The target is an HPt domain-containing protein from Desulfovibrionaceae.

Target sequence: MEKNMDFIDGSERFDLQSALDRFSGDHELLEEAISIFKEEAVKHLEGIQANMDQNELKIISEKAHTLKGECGAVGAVKAQAISLTVEKSANGGDFVEVQKLFPLLEKEILLAIKLLPEVRKQLNS

Starting nanobody sequence: QVQLQESGGGLVQPGGSLRLSCAASGTFFSSSDMGWYRQAPGKERELVASIDSDGNTNYAESVEGRFTISRDNVKNTLYLQMNSLKPEDTAMYYCRDDIFESWGQGTQVTVSS

All structures and binding outcomes here come from computation, not from measurement.

## Trial 1: S53Y and I99T

Combining S53Y in CDR2 with I99T in CDR3 (numbered sequentially along the chain) is predicted to impair binding. In the starting nanobody, Ile99 rests against the target's Leu110, Ile113 and Lys114, while Ser53 just grazes target Lys107. The variant cannot be placed reliably, so any explanation is an inference: threonine may be too small and polar for that greasy patch, or tyrosine too bulky for its spot.

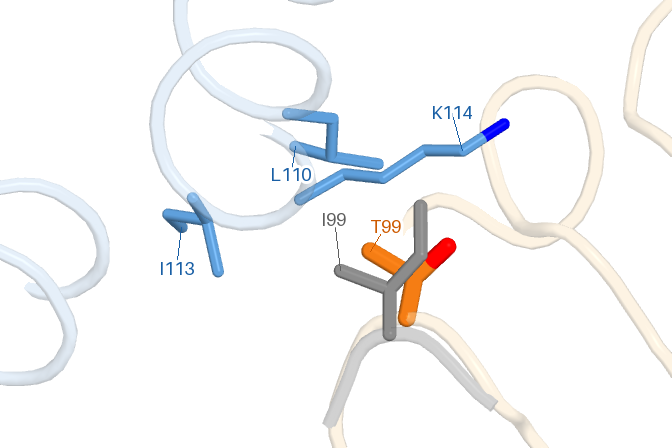
I99T near target Leu110, Ile113 and Lys114, overlaid on the earlier pose, with the old side chain gray, the new one orange and target residues blue. Throughout, dashed lines are the polar contacts of just the one model drawn; the description keeps to bonds found in a majority of the models.

## Trial 2: S31K and I99V

With S31K in CDR1 and I99V, the nanobody is expected to be a weaker binder. Its Ser31 donates a hydrogen bond to target Glu106. Lysine offers a complementary charge but may be too long to use it, and valine brings one less carbon to the Leu110 patch. No dependable pose emerges.

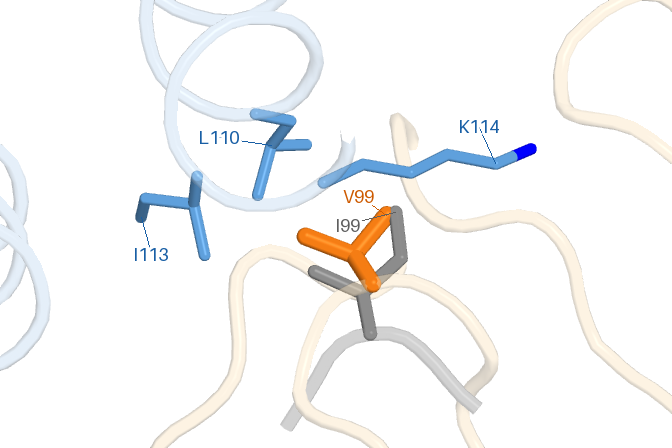
I99V beside target Leu110, Ile113 and Lys114.

## Trial 3: N56I and F100L

The replacements N56I in CDR2 and F100L in CDR3 are predicted to improve binding greatly, and this design becomes the current lead. Nanobody Phe100 lies against target Val42 and Leu110, whereas Leu100 only brushes Val42 and Ile113. Position 56 has no lasting contact before or after.

These contacts do not explain the gain, and neither replacement can take the credit alone. A smaller side chain at 100 may let the loops settle differently: the binder's Ser31 now also touches target Leu110.

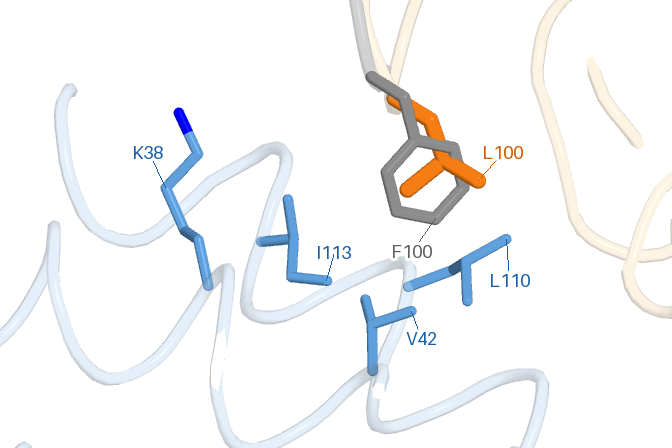
F100L with target Lys38, Val42, Leu110 and Ile113.

## Trial 4: S31P and S32R

Changing two CDR1 neighbors, S31P and S32R, is predicted to be strongly deleterious. Proline lacks the hydroxyl that serine can offer target Glu106, and it constrains the backbone. Arginine puts a large charged group where the binder's Ser32 skims hydrophobic target Leu110. Either could explain why the binding mode becomes uncertain.

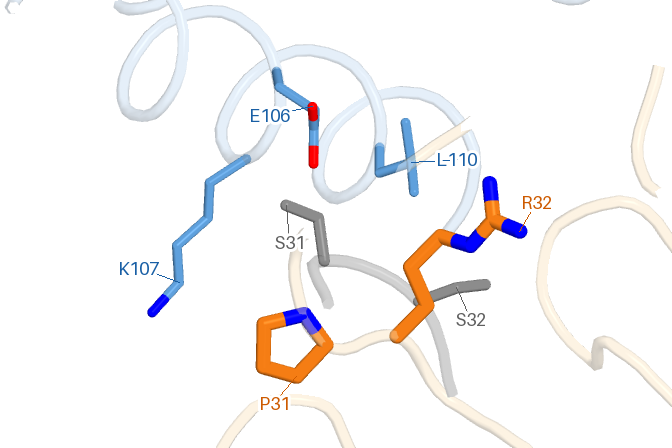
S31P and S32R overlaid on the earlier pose, near target Glu106, Lys107 and Leu110.

## Trial 5: F28L and S31H

F28L and S31H, both in CDR1, are predicted to destabilize the complex severely. In the current lead, Phe28 spreads across the target's Leu45, Glu46, Gln49, Glu106 and Leu110, bridging two helical stretches. Leucine is hydrophobic too but lacks that broad, flat face, and histidine may crowd the space Ser31 occupies. The variant has no clear placement.

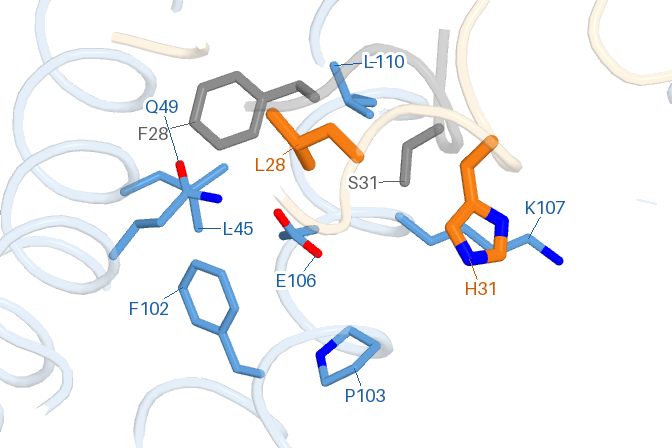
F28L and S31H amid target residues including Leu45, Gln49, Glu106 and Leu110.

## Trial 6: F28L and D33E

Pairing F28L with D33E in CDR1 gives what is expected to be a much weaker binder. Nanobody Asp33 forms a salt bridge with target Lys114. Glutamate keeps the charge but reaches farther, which could spoil the geometry. With the ring at 28 also gone and no trustworthy pose, the cost of each change is unknown.

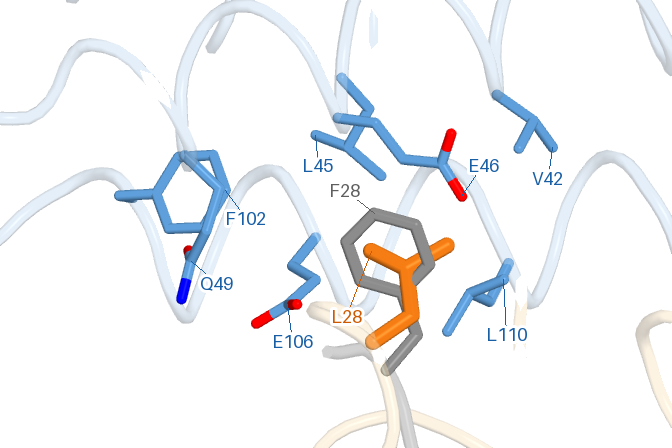
F28L with nearby target residues including Leu45, Glu46, Gln49 and Leu110.

## Trial 7: F28R and S53M

F28R with S53M is predicted to be very harmful, and the modelled arrangement is unreliable. Arginine might seem a match for target Glu46 and Glu106, but the ring it replaces also covers Leu45 and Leu110, which probably prefer a nonpolar partner. Methionine adds length where the binder's Ser53 hardly reaches target Lys107.

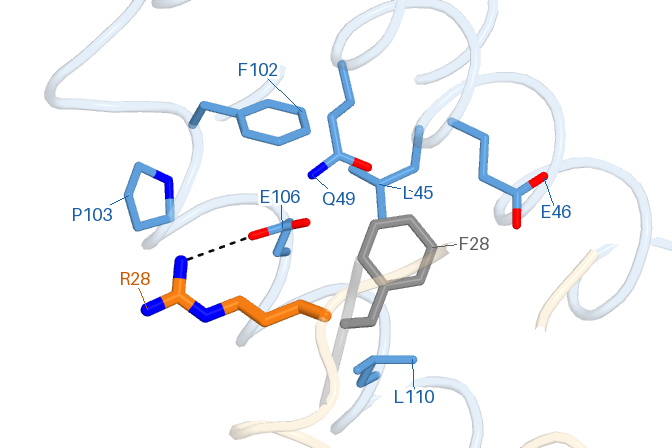
F28R among target residues including Leu45, Glu46, Glu106 and Leu110.

## Trial 8: F28D and S31F

A large loss of binding is predicted for F28D with S31F. Aspartate removes the binder's ring and brings negative charge toward target Glu46 and Glu106, a likely repulsion. Phenylalanine at 31 cannot reproduce serine's hydrogen bond. No convincing pose results, suggesting that a ring elsewhere in the loop is no substitute.

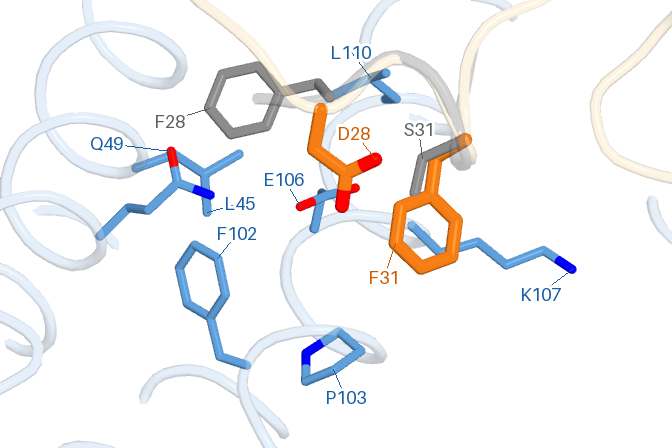
F28D and S31F overlaid on the earlier pose, near target Leu45, Gln49, Glu106 and Leu110.

## Trial 9: S31H and S53T

Together, S31H and S53T are predicted to impair binding sharply. The binder keeps Phe28 this time, yet still finds no well-defined position. Histidine can donate a hydrogen bond, so its size may be the difficulty beside target Glu106 and Leu110. Threonine at 53 is a milder change, though it cannot be excluded as a cause.

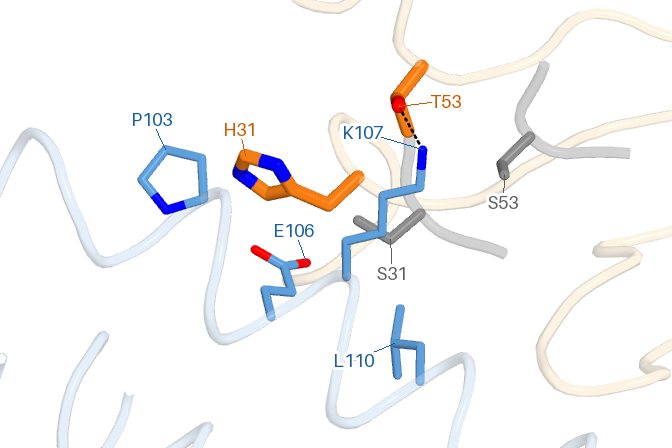
S31H and S53T with target Pro103, Glu106, Lys107 and Leu110.

## Trial 10: F28Y and I99S

The design carrying F28Y and I99S is expected to be a far weaker binder. Tyrosine preserves the ring but adds a hydroxyl that needs room and a partner. Serine gives up most of the hydrocarbon that Ile99 lays on target Leu110 and Ile113. With the pose in doubt, this says little about tyrosine alone.

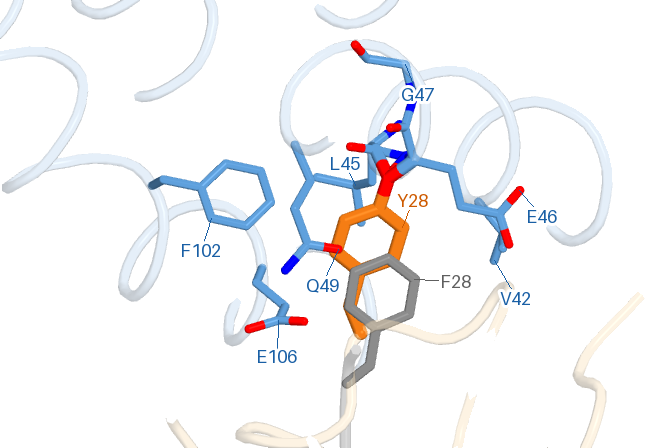
F28Y near target residues including Val42, Leu45, Glu46 and Gln49.

## Trial 11: L100M and E101D

The CDR3 replacements L100M and E101D are predicted to be neutral, and the current lead stays. Met100 settles against target Val42, which Leu100 only brushes. Shortening the binder's Glu101 to aspartate loses a faint contact with target Lys38. These changes may offset each other, or this edge of the interface may simply be tolerant.

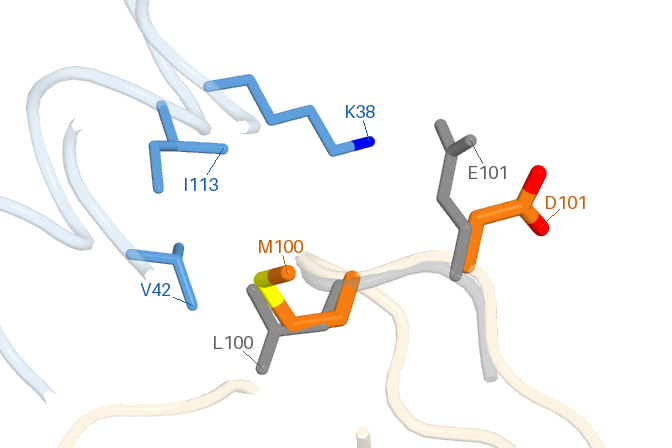
L100M and E101D beside target Lys38, Val42 and Ile113.

## Trial 12: D54G and I99V

D54G in CDR2, alongside I99V, is predicted to destabilize the complex markedly. Glycine removes the salt bridge from nanobody Asp54 to target Lys107 and makes the loop more flexible. Valine again trims the side chain facing target Leu110 and Ile113. Both plausibly contribute, but there is no firm pose to check.

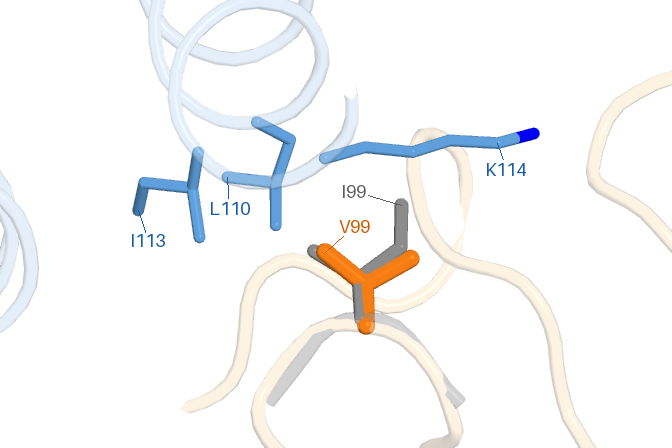
I99V next to target Leu110, Ile113 and Lys114.

## Trial 13: I99F and E101D

Introducing I99F with E101D is predicted to be highly deleterious, leaving the nanobody's placement unresolved. E101D, which shortens a side chain that grazes target Lys38, was part of the neutral pair in trial 11, so suspicion falls on phenylalanine. Its rigid ring may not fit where isoleucine meets target Leu110, Ile113 and Lys114.

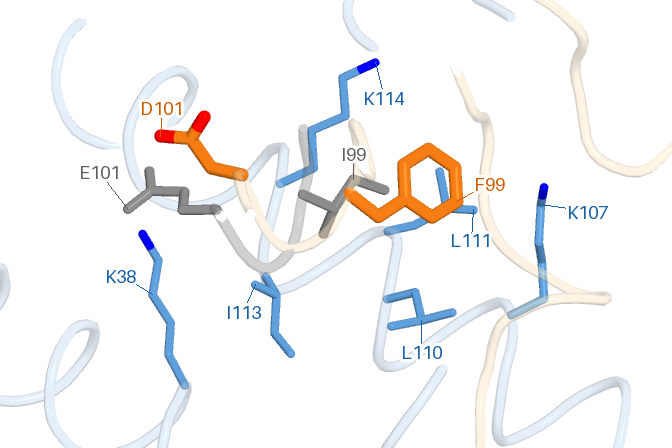
I99F and E101D with target residues including Lys38, Leu110, Ile113 and Lys114.

## Trial 14: T27V and S31Y

T27V and S31Y in CDR1 are predicted to do substantial harm to binding. The binder's Thr27 only just reaches target Gln49, and valine is about the same size. Tyrosine is the likelier culprit for the uncertain pose, since its hydroxyl sits much farther out than the one Ser31 presents to target Glu106.

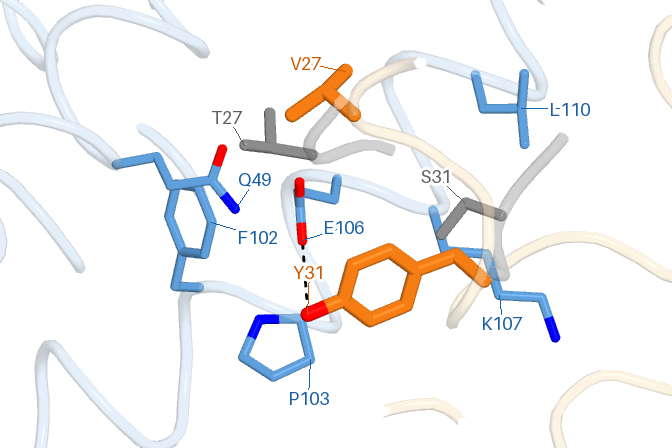
S31Y and T27V near target residues including Gln49, Glu106 and Leu110.

## Trial 15: S32F and I99L

A much weaker binder is expected from S32F with I99L. Phenylalanine adds bulk where nanobody Ser32 lightly touches target Leu110. Leucine matches Ile99 in size but branches at a different carbon, which may alter its fit against the same helix. No credible pose is available to separate crowding from shape.

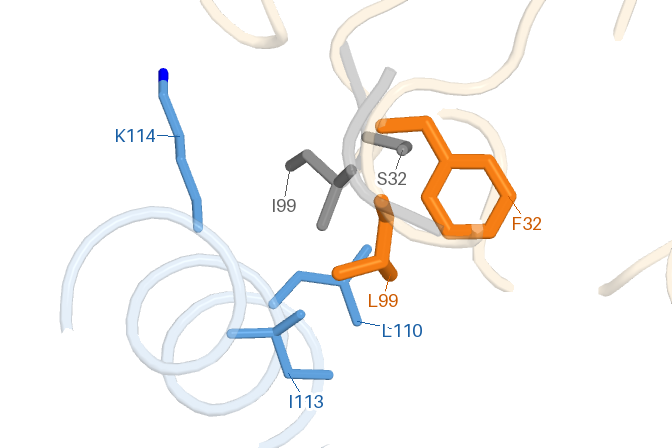
I99L and S32F overlaid on the earlier pose, by target Leu110, Ile113 and Lys114.

## Trial 16: S53P and N58K

The CDR2 replacements S53P and N58K are predicted to be beneficial, and both are carried forward. Pro53 loses serine's marginal contact with target Lys107, and position 58 has no persistent contact as either asparagine or lysine. Direct contacts therefore do not explain the gain. Proline might stiffen the loop in a useful shape, which tyrosine, methionine and threonine would not do, but Lys58 could equally be responsible.

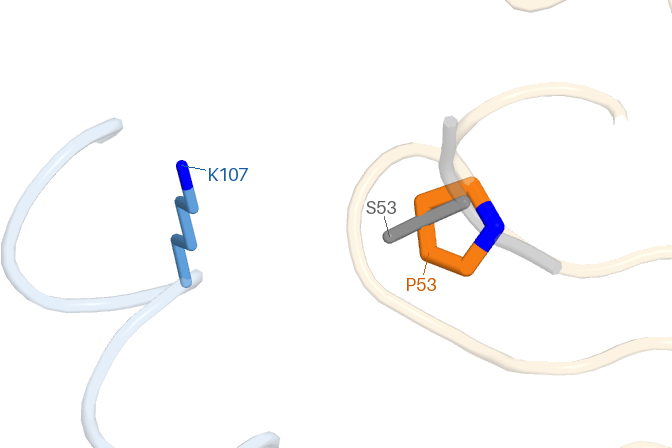
S53P beside target Lys107.

## What the target wants

The best design overall carries S53P, N56I, N58K and F100L. It is expected to be a much stronger binder than the starting nanobody, although its modelled interface is only moderately certain.

Final nanobody sequence: QVQLQESGGGLVQPGGSLRLSCAASGTFFSSSDMGWYRQAPGKERELVASIDPDGITKYAESVEGRFTISRDNVKNTLYLQMNSLKPEDTAMYYCRDDILESWGQGTQVTVSS

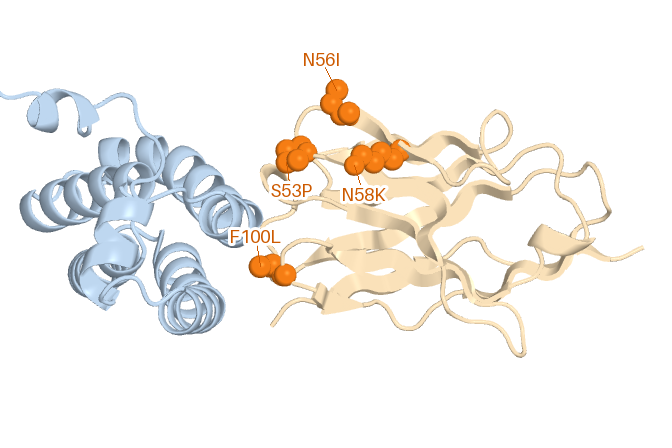
The final complex, with the target pale blue, the nanobody pale orange and side chains that differ from the start as orange spheres.

The predictions favor keeping the binder residues that carry the interface with the target's helices. Phe28 supplies a flat, nonpolar ring across target Leu45, Glu46, Gln49, Glu106 and Leu110. Ser31 supplies a small hydrogen-bond donor for target Glu106, and Asp33 a negative charge for target Lys114. Ile99 supplies a branched hydrophobic side chain for target Leu110, Ile113 and Lys114. The salt bridge from binder Asp54 to target Lys107 is not among the final design's main contacts, so its importance is less clear.

The changes to avoid appear to be charge or loss of the ring at binder position 28, bulk at 31 and 32, and a different size or shape at 99. Every variant altering 28, 31, 32, 33 or 99 is predicted to impair binding, though replacements always came in pairs, so individual blame remains an inference. The predicted gains come from the margins: a flexible hydrophobic residue such as leucine at 100, and CDR2 changes that make no steady contact with the target.